The target was an inhibitor I9 domain-containing protein from Pezizomycotina. Its binding site combined helical surfaces with a loop and the adjoining strands. The binder was an antibody Fv, numbered sequentially along each chain. Binder residues are marked heavy or light, and all others belong to the target.

Target sequence: MPTYIVTCKDDASPEQVESAKQHAKDQGGKITHEYSLIKGFAVEYPNDAVQTLESHEHIQTVEADQEVRTQ

Starting design: VH: QVQLVQSGAEVKKPGASVKVSCKASGYTFDIKNINWMRQAPGQGLEWMGWIGRNIRMSKYADKFQGRVTFTLDTSISTAYMELSRLRSDDTAVYYCARLVYSPGSLISYWGQGTLVTVSS VL: DVVMTQSPLSLPVTLGQPASISCRSSQSVLSPYGTNYLHWYLQKPGQSPQLLIYKASNRASGVPDRFSGSGSGTDFTLKISRVEAEDVGVYYCMQDLLGLITFGQGTKLEIK

Folding the sequences together gives this model.
Amino acid sequence: MPTYIVTCKDDASPEQVESAKQHAKDQGGKITHEYSLIKGFAVEYPNDAVQTLESHEHIQTVEADQEVRTQ
Amino acid sequence: QVQLVQSGAEVKKPGASVKVSCKASGYTFDIKNINWMRQAPGQGLEWMGWIGRNIRMSKYADKFQGRVTFTLDTSISTAYMELSRLRSDDTAVYYCARLVYSPGSLISYWGQGTLVTVSS
Amino acid sequence: DVVMTQSPLSLPVTLGQPASISCRSSQSVLSPYGTNYLHWYLQKPGQSPQLLIYKASNRASGVPDRFSGSGSGTDFTLKISRVEAEDVGVYYCMQDLLGLITFGQGTKLEIK
């Protein structure tokens, strides 16, 4: 599974960050790292499910940890 | 209030292409992941695929692979679906939609639909 | 692909009577953490689909409490305790586990 770097919105509460992590885990994601200086995490995530990371209200950005092919 | 507003109805001949737009209107709604569905007259809903913003990826349902292209223009909060080599059985209402998950809720935003008629 | 099968496909109901719609998925839509990624939509005549029930049993905002959802894994039920005229339309179950969306065939509810 590819790895993605997920950053939550600056104003996300700890509960909202936990909700984003749980949403990722529900969809088959494995949290590999939690960042201390930003509200964010690294997750191994199914490529076919990646849209579900963008569907969470409190997630700001999702970036591939390595190059992701378009289409 | 947030709305997805789609372009108007189109009449096309077989072999042509159609491009449907889906614009987010209202206040600070981020246009991100957009799903596309269609519904042939008297038929059920059919998922065509999705496009993501941040990772710049699209997924197309197998039935449409090779004929459909999704694009996203974040500068004008607009998603596009282009379907090529149209056939008469592509006559349908086309919808864009976005699902938004948050703690303890799901909100589902749908466009009003765009009728595409493919006829000789 | 996950196949969603609804029954019945046509549901004529007398006003004020209960209604029940079944949805069965070919694969489980239950996450390892106990969440069912199964949702119910109503498409009223001439309108876009609107969300009624999310995650099997949670009513969406503004949905009357006469609507309820139940089930887990592969078998799900939508119930309307007392059908009203405004409930006419086509009901769809939908799964979005793993980001791949599948709809049931739809159940057309009509007042007889």

All structures and outcomes were computed predictions, untested by experiment. In the starting model, the heavy chain covered the target from N47 to V62, with several backbone hydrogen bonds converging on E54. The light chain lay against target K25, D26 and Q27 and also reached Q51.

## Light L97F

With light L97->F, the predicted hold on the target tightened. The leucine in CDR-L3 had only grazed target D26 and Q27, whereas the phenylalanine packed against Q27, probably because its broad ring reached further. Light T35 also gained a hydrogen bond to target D26, and heavy M57 met target V50. This variant became the working design.

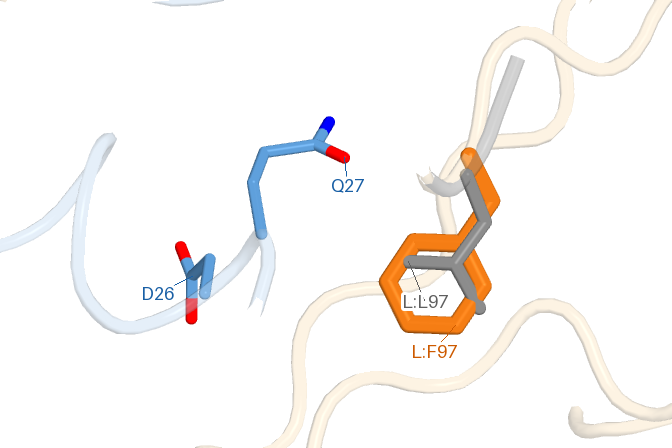
Light L97->F is shown beside target D26 and Q27, with the old side chain gray, the new one orange and target residues blue. Each close-up shows one of several predicted models, with close polar atoms joined by dashes; only those that persist from model to model count as bonds in the text.

## Heavy G52A

Heavy G52->A seemed to help predicted binding. The glycine in CDR-H2 had made only marginal contact with target E54, while the alanine rested against both Q51 and E54. Its methyl group probably filled a small gap at the interface. The backbone of light D96 also gained a hydrogen bond to target Q27. The change was carried forward.

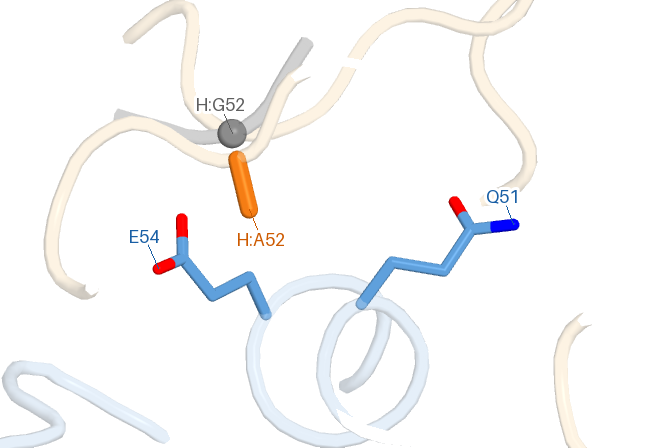
Heavy G52->A is shown with target Q51 and E54.

## Heavy R98K

With heavy R98->K, the predicted interface was likely worse than that of the working design. The arginine at the base of CDR-H3 had hydrogen-bonded to the backbone of target E54, which the lysine scarcely reached. Heavy N33 also lost its packing against target S55. Positive charge alone appeared insufficient without the reach and geometry of arginine, which was retained.

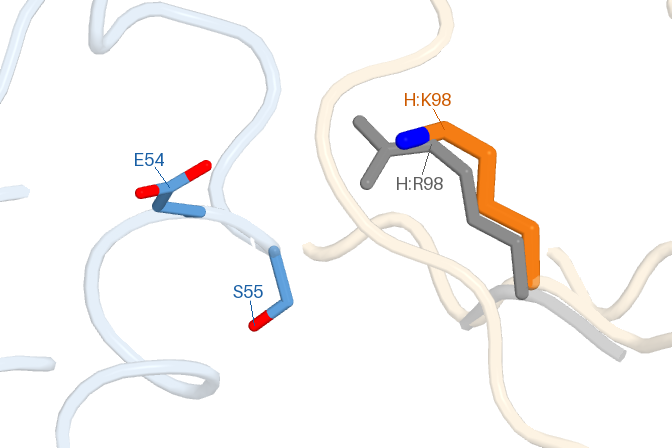
Heavy R98->K is shown with target E54 and S55.

## Heavy K32E and P103E

Heavy K32->E/P103->E was predicted to reduce binding sharply. In CDR-H1, heavy K32 had donated hydrogen bonds to the backbone of target I59 and Q60, whereas the glutamate placed a negative charge near E54. In CDR-H3, heavy P103 had rested on target Q16, S19 and H58. Its replacement hydrogen-bonded to Q16 and H58 but lay close to E57. Repulsion from this acidic surface plausibly outweighed the new bonds, although the cost could not be divided between the changes. Neither was kept.

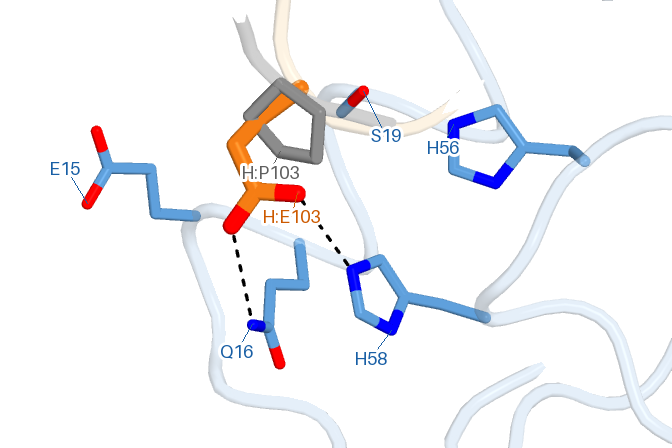
Heavy P103->E is shown with target E15, Q16, S19, H56 and H58.

## Heavy L99G

For this binder, heavy L99->G hindered modelled binding. Both residues only brushed target S55, so direct contact did not explain the result. Heavy L106 gained packing against target Q51 and T52, while heavy N33, A52 and M57 lost packing against E54, Q51 and V50, respectively. The leucine may have supported the shape of CDR-H3 and its neighbours, and it stayed.

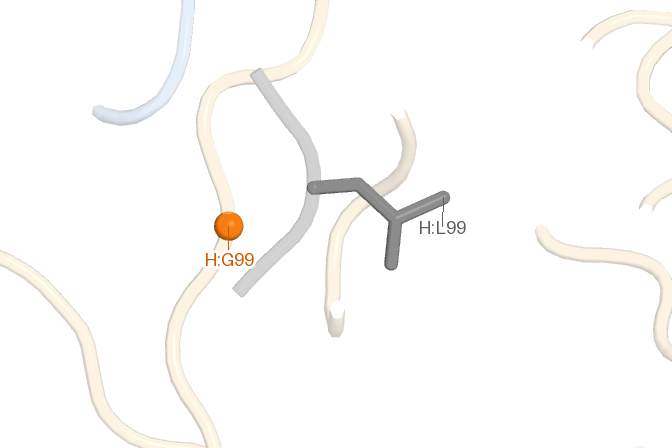
Heavy L99->G is shown with no target residue near enough to be drawn.

## Heavy N35L

Heavy N35->L was classed as neutral for predicted affinity. The asparagine in CDR-H1 had hydrogen-bonded to target Q51, which the leucine hardly touched. Heavy N33 gained a bond to the Q51 backbone, perhaps compensating, while light Y33 lost packing against target D26. The working design was left unchanged.

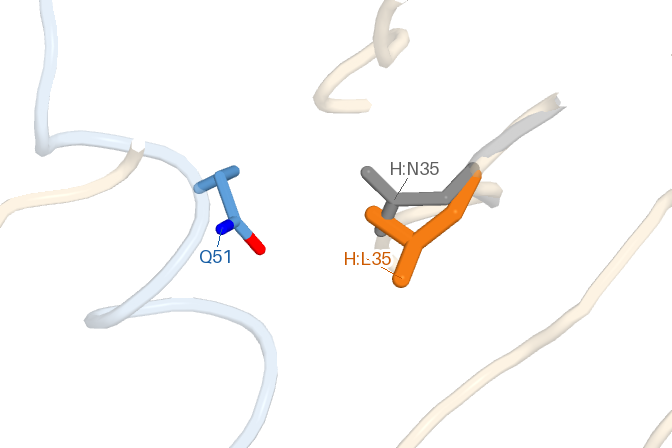
Heavy N35->L is shown with target Q51.

## Heavy K32L

With heavy K32->L, the computed hold on the target loosened. Leucine could not reproduce the lysine's hydrogen bonds to the backbone of target I59 and Q60, and it only skimmed E54 and I59. Light Y37 gained a bond to target H23, and heavy N33 lost packing against S55. A loss even with an uncharged replacement suggested that the lysine's amino group was itself useful. The change was dropped.

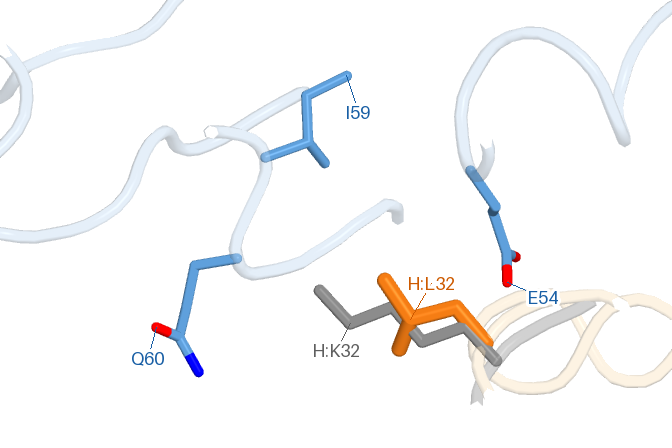
Heavy K32->L is shown with target E54, I59 and Q60.

## Heavy V100D and light S31M

Heavy V100->D/light S31->M seemed to hurt predicted binding severely. Heavy V100 had packed against target E57, whereas the aspartate lay against S55 and H56 and bonded to the E57 backbone. In CDR-L1, the methionine kept the serine's packing against target D26 but lost its hydrogen bond. Heavy K32 also traded its bond to target Q60 for one to the E54 backbone and approached the like charge of target K9. An added carboxylate by an acidic loop and the lost bond to D26 were both plausible causes. Neither change was kept.

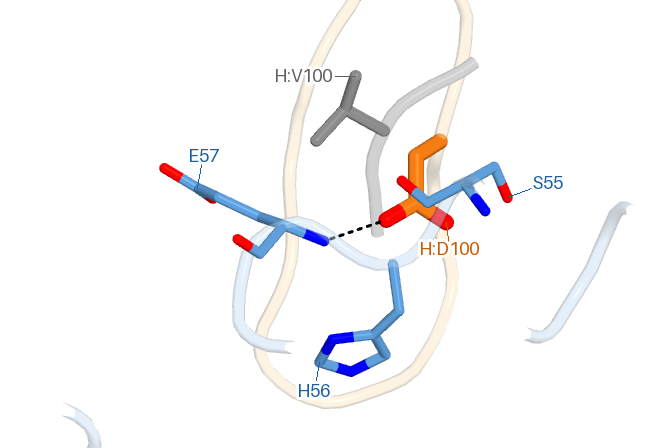
Heavy V100->D is shown with target S55, H56 and E57.

## Light G99D

With light G99->D, the modelled interface was likely far worse than that of the working design. The backbone of this CDR-L3 glycine had hydrogen-bonded to target Q51. The variant could not be placed reliably on the target, so its contacts were unknown. A side chain may have crowded this close approach, with nearby target D48 adding repulsion. Glycine was retained.

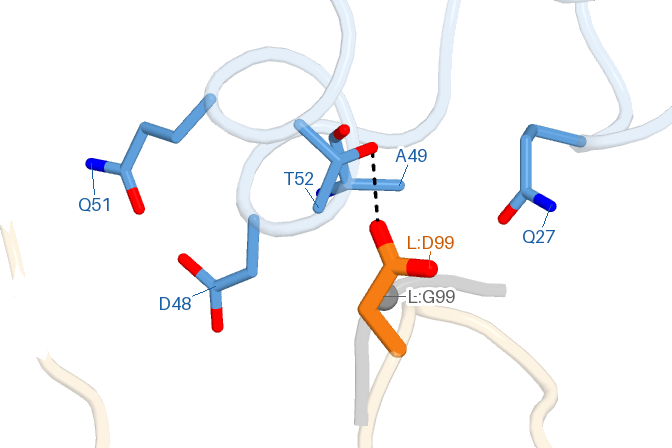
Light G99->D is shown with target Q27, D48, A49, Q51 and T52.

## Light Y37K and G99Y

Light Y37->K/G99->Y was predicted to reduce binding greatly, and no dependable binding arrangement emerged. Light Y37, in CDR-L1, had hydrogen-bonded to target D26 and packed against D26 and Q27. The variant removed that ring and added another where light G99 had approached target Q51. Either lost packing or crowding could have been responsible, and both changes were discarded.

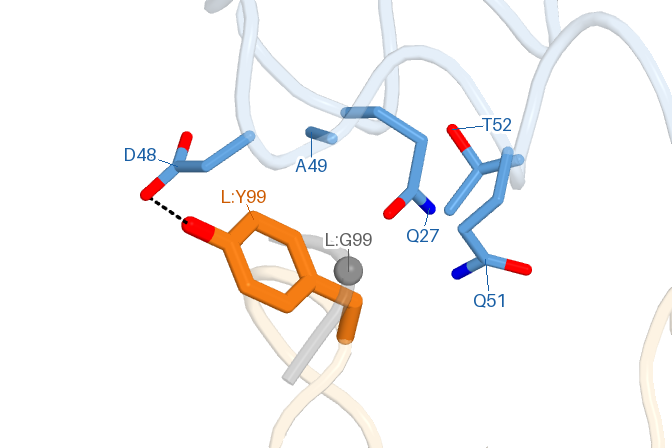
Light G99->Y is shown with target Q27, D48, A49, Q51 and T52.

## Light G99V

For this binder, light G99->V strongly hindered predicted binding. The valine packed against target D48 and A49, but the glycine's backbone bond to Q51 disappeared. So did the bond from heavy N35 to Q51 and some packing by heavy N33 and M57. Since valine is uncharged, the result pointed to limited space or a backbone shape that favored glycine. The change was not adopted.

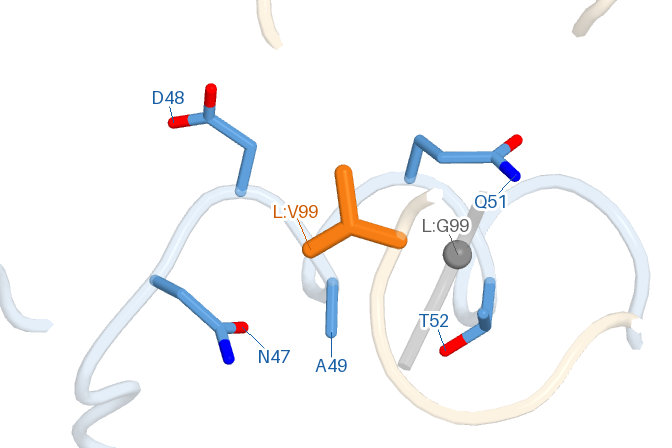
Light G99->V is shown with target N47, D48, A49, Q51 and T52.

## Heavy A52Y and Y101D

Heavy A52->Y/Y101->D was classed as greatly reducing predicted affinity, and the model gave no trustworthy complex. Heavy A52 had fitted against target Q51 and E54, where a tyrosine was probably too large. Heavy Y101 had laid its ring against target H23 and H56 while pairing its backbone with those of S55 and E57. Aspartate would have offered less surface and a charge near E57. The effects were not separated, and neither change was kept.

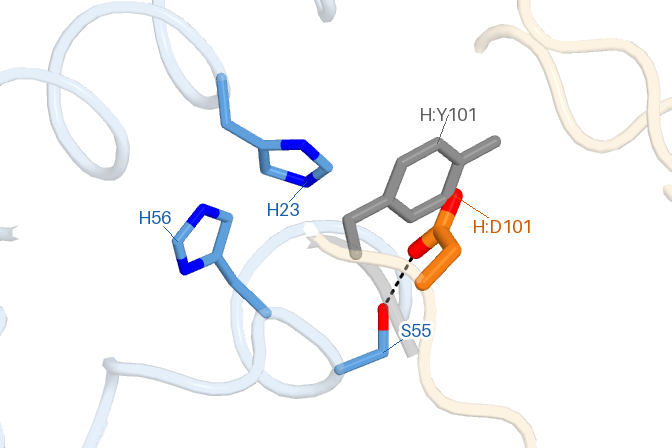
Heavy Y101->D is shown with target H23, S55 and H56.

## Heavy A52D and R53N

With heavy A52->D/R53->N, the predicted hold loosened markedly. Unlike the alanine, the aspartate packed against target E54 alone, bringing like charges together. Heavy N53 lacked the backbone bond to E54 that the arginine had made. Heavy N54 also lost its backbone bond to E54, although its side chain formed one instead. Together, the changes probably disturbed the way CDR-H2 cradled this glutamate. Both were set aside.

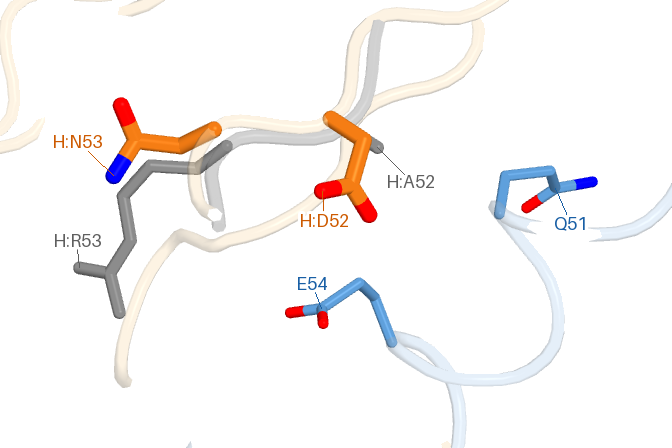
Heavy A52->D/R53->N is shown with target Q51 and E54.

## Heavy A52K

Heavy A52->K seemed to hurt computed binding badly. The alanine had sat against target Q51 and E54, but with lysine the binder's position was too uncertain to assign contacts. Although a positive charge might have complemented E54, the long side chain apparently did not fit, in keeping with a space suited to a methyl group. Alanine remained.

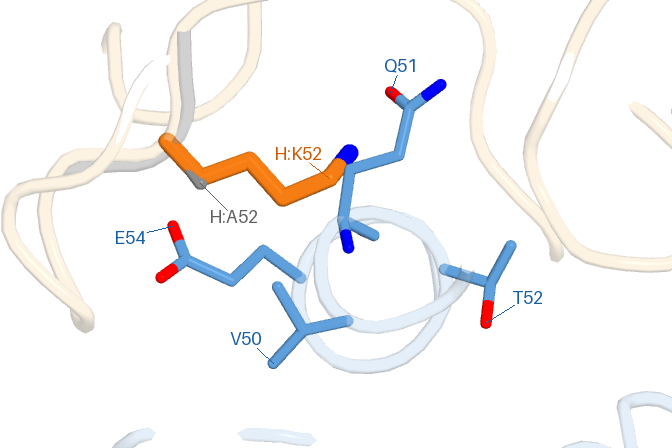
Heavy A52->K is shown laid onto the working design's pose, with target V50, Q51, T52 and E54.

## Heavy N54L and light Y37F

With heavy N54->L/light Y37->F, the predicted interface was likely better than that of the working design. The leucine in CDR-H2 preserved the backbone bond to target E54 and the packing against E54 and V62, and it also reached T61. Light F37 gave up the tyrosine's bond to target D26 but still lay against D26 and Q27. Heavy K32 switched a hydrogen bond from the backbone of target Q60 to that of H56, while heavy N33 and light Y33 lost some packing. Broader nonpolar contact with the strand may have helped, but neither change was tested alone. Both entered the working design.

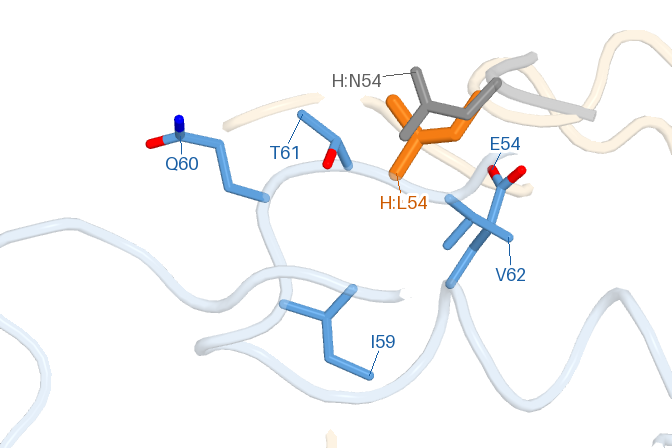
Heavy N54->L is shown with target E54, I59, Q60, T61 and V62.

## Light F97S and L98D

Light F97->S/L98->D was predicted to reduce binding steeply, leaving no reliable placement on the target. In the working design, light F97 now only grazed target D26 and Q27, while light L98 packed against Q27 and bonded to it through its backbone. Removing both hydrophobic side chains may have unsettled CDR-L3, and the aspartate may have repelled target D26. Neither change was retained.

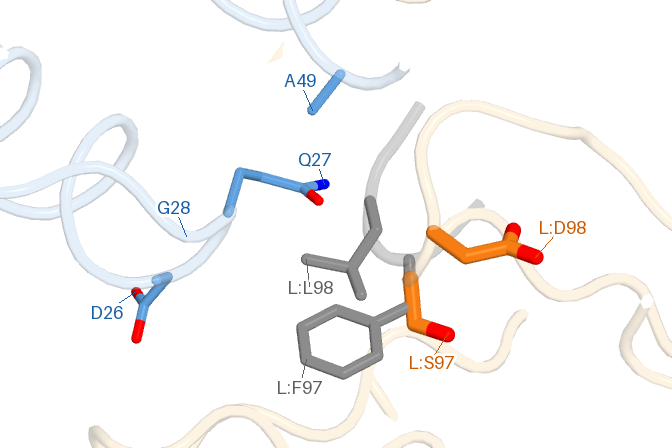
Light F97->S/L98->D is shown laid onto the working design's pose, with target D26, Q27, G28 and A49.

## Heavy W50L and M57T

For this binder, heavy W50->L/M57->T was about neutral for predicted binding. In CDR-H2, the leucine kept the tryptophan's contact with target Q51 but not V50, and the threonine lost the methionine's contact with V50. Heavy N33 and N35 lost hydrogen bonds to Q51, and heavy A52 no longer packed against it. New packing by heavy I55 and K59 against that same glutamine perhaps offset these losses. The changes were not carried forward.

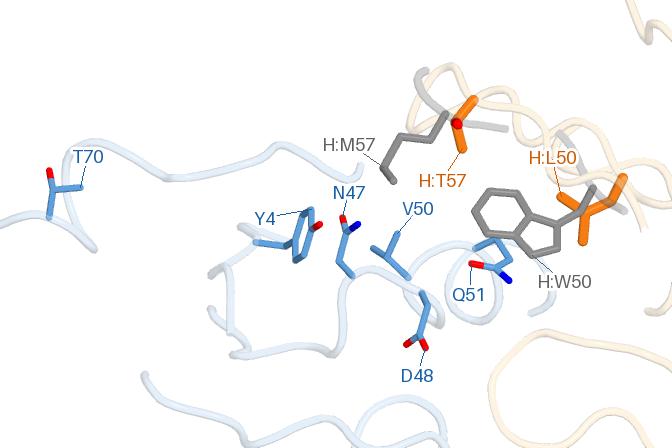
Heavy W50->L/M57->T is shown with target Y4, N47, D48, V50, Q51 and T70.

## Heavy R56G

Heavy R56->G was classed as neutral for expected affinity. Neither residue made lasting contact with the target, suggesting that this CDR-H2 side chain contributed little to the interface. The working design kept its arginine.

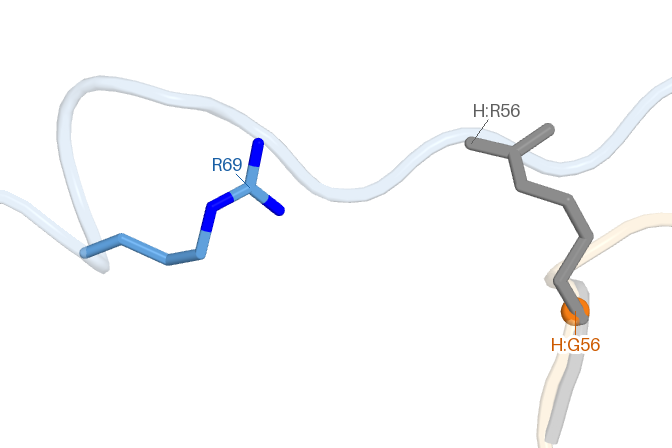
Heavy R56->G is shown with target R69.

## Overall best design

The best design combined heavy G52->A/N54->L with light Y37->F/L97->F. Its predicted binding ranked far above that of the start, and its interface was modelled with confidence.

Final design: VH: QVQLVQSGAEVKKPGASVKVSCKASGYTFDIKNINWMRQAPGQGLEWMGWIARLIRMSKYADKFQGRVTFTLDTSISTAYMELSRLRSDDTAVYYCARLVYSPGSLISYWGQGTLVTVSS VL: DVVMTQSPLSLPVTLGQPASISCRSSQSVLSPYGTNFLHWYLQKPGQSPQLLIYKASNRASGVPDRFSGSGSGTDFTLKISRVEAEDVGVYYCMQDFLGLITFGQGTKLEIK

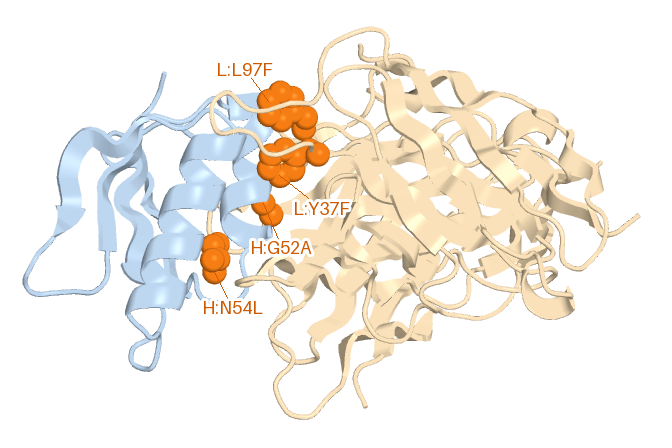
The whole final complex is shown with the target pale blue, the binder pale orange and the side chains that differ from the start as orange spheres.

The predictions favored a binder that surrounded target E54 with backbone hydrogen bonds, supplied here by heavy N33, R53, L54 and I55. Alanine suited heavy position 52 better than glycine or lysine. Lysine at heavy 32 and arginine at heavy 98 were preferred, apparently as long donors that reached the target backbone. Heavy Y101 provided an aromatic face and backbone pairing along target S55 to E57, while nonpolar heavy L54 and I55 covered the strand around V62.

On the light chain, the predictions favored glycine at position 99, whose backbone bonded to target Q51, and phenylalanine over leucine at 97. Target D26 and Q27 were met by a small hydrogen-bonding residue at light 31, a ring at light 37 that could do without its hydroxyl, and leucine at light 98, although these positions were varied only in paired changes.

The changes tried at heavy 35, 50, 56 and 57 were tolerated, whereas heavy L99 mattered despite little direct contact. Above all, the predictions argued against a side chain at light 99, bulk at heavy 52 and, on the evidence of paired changes, new acidic residues near target D26, E54 or E57.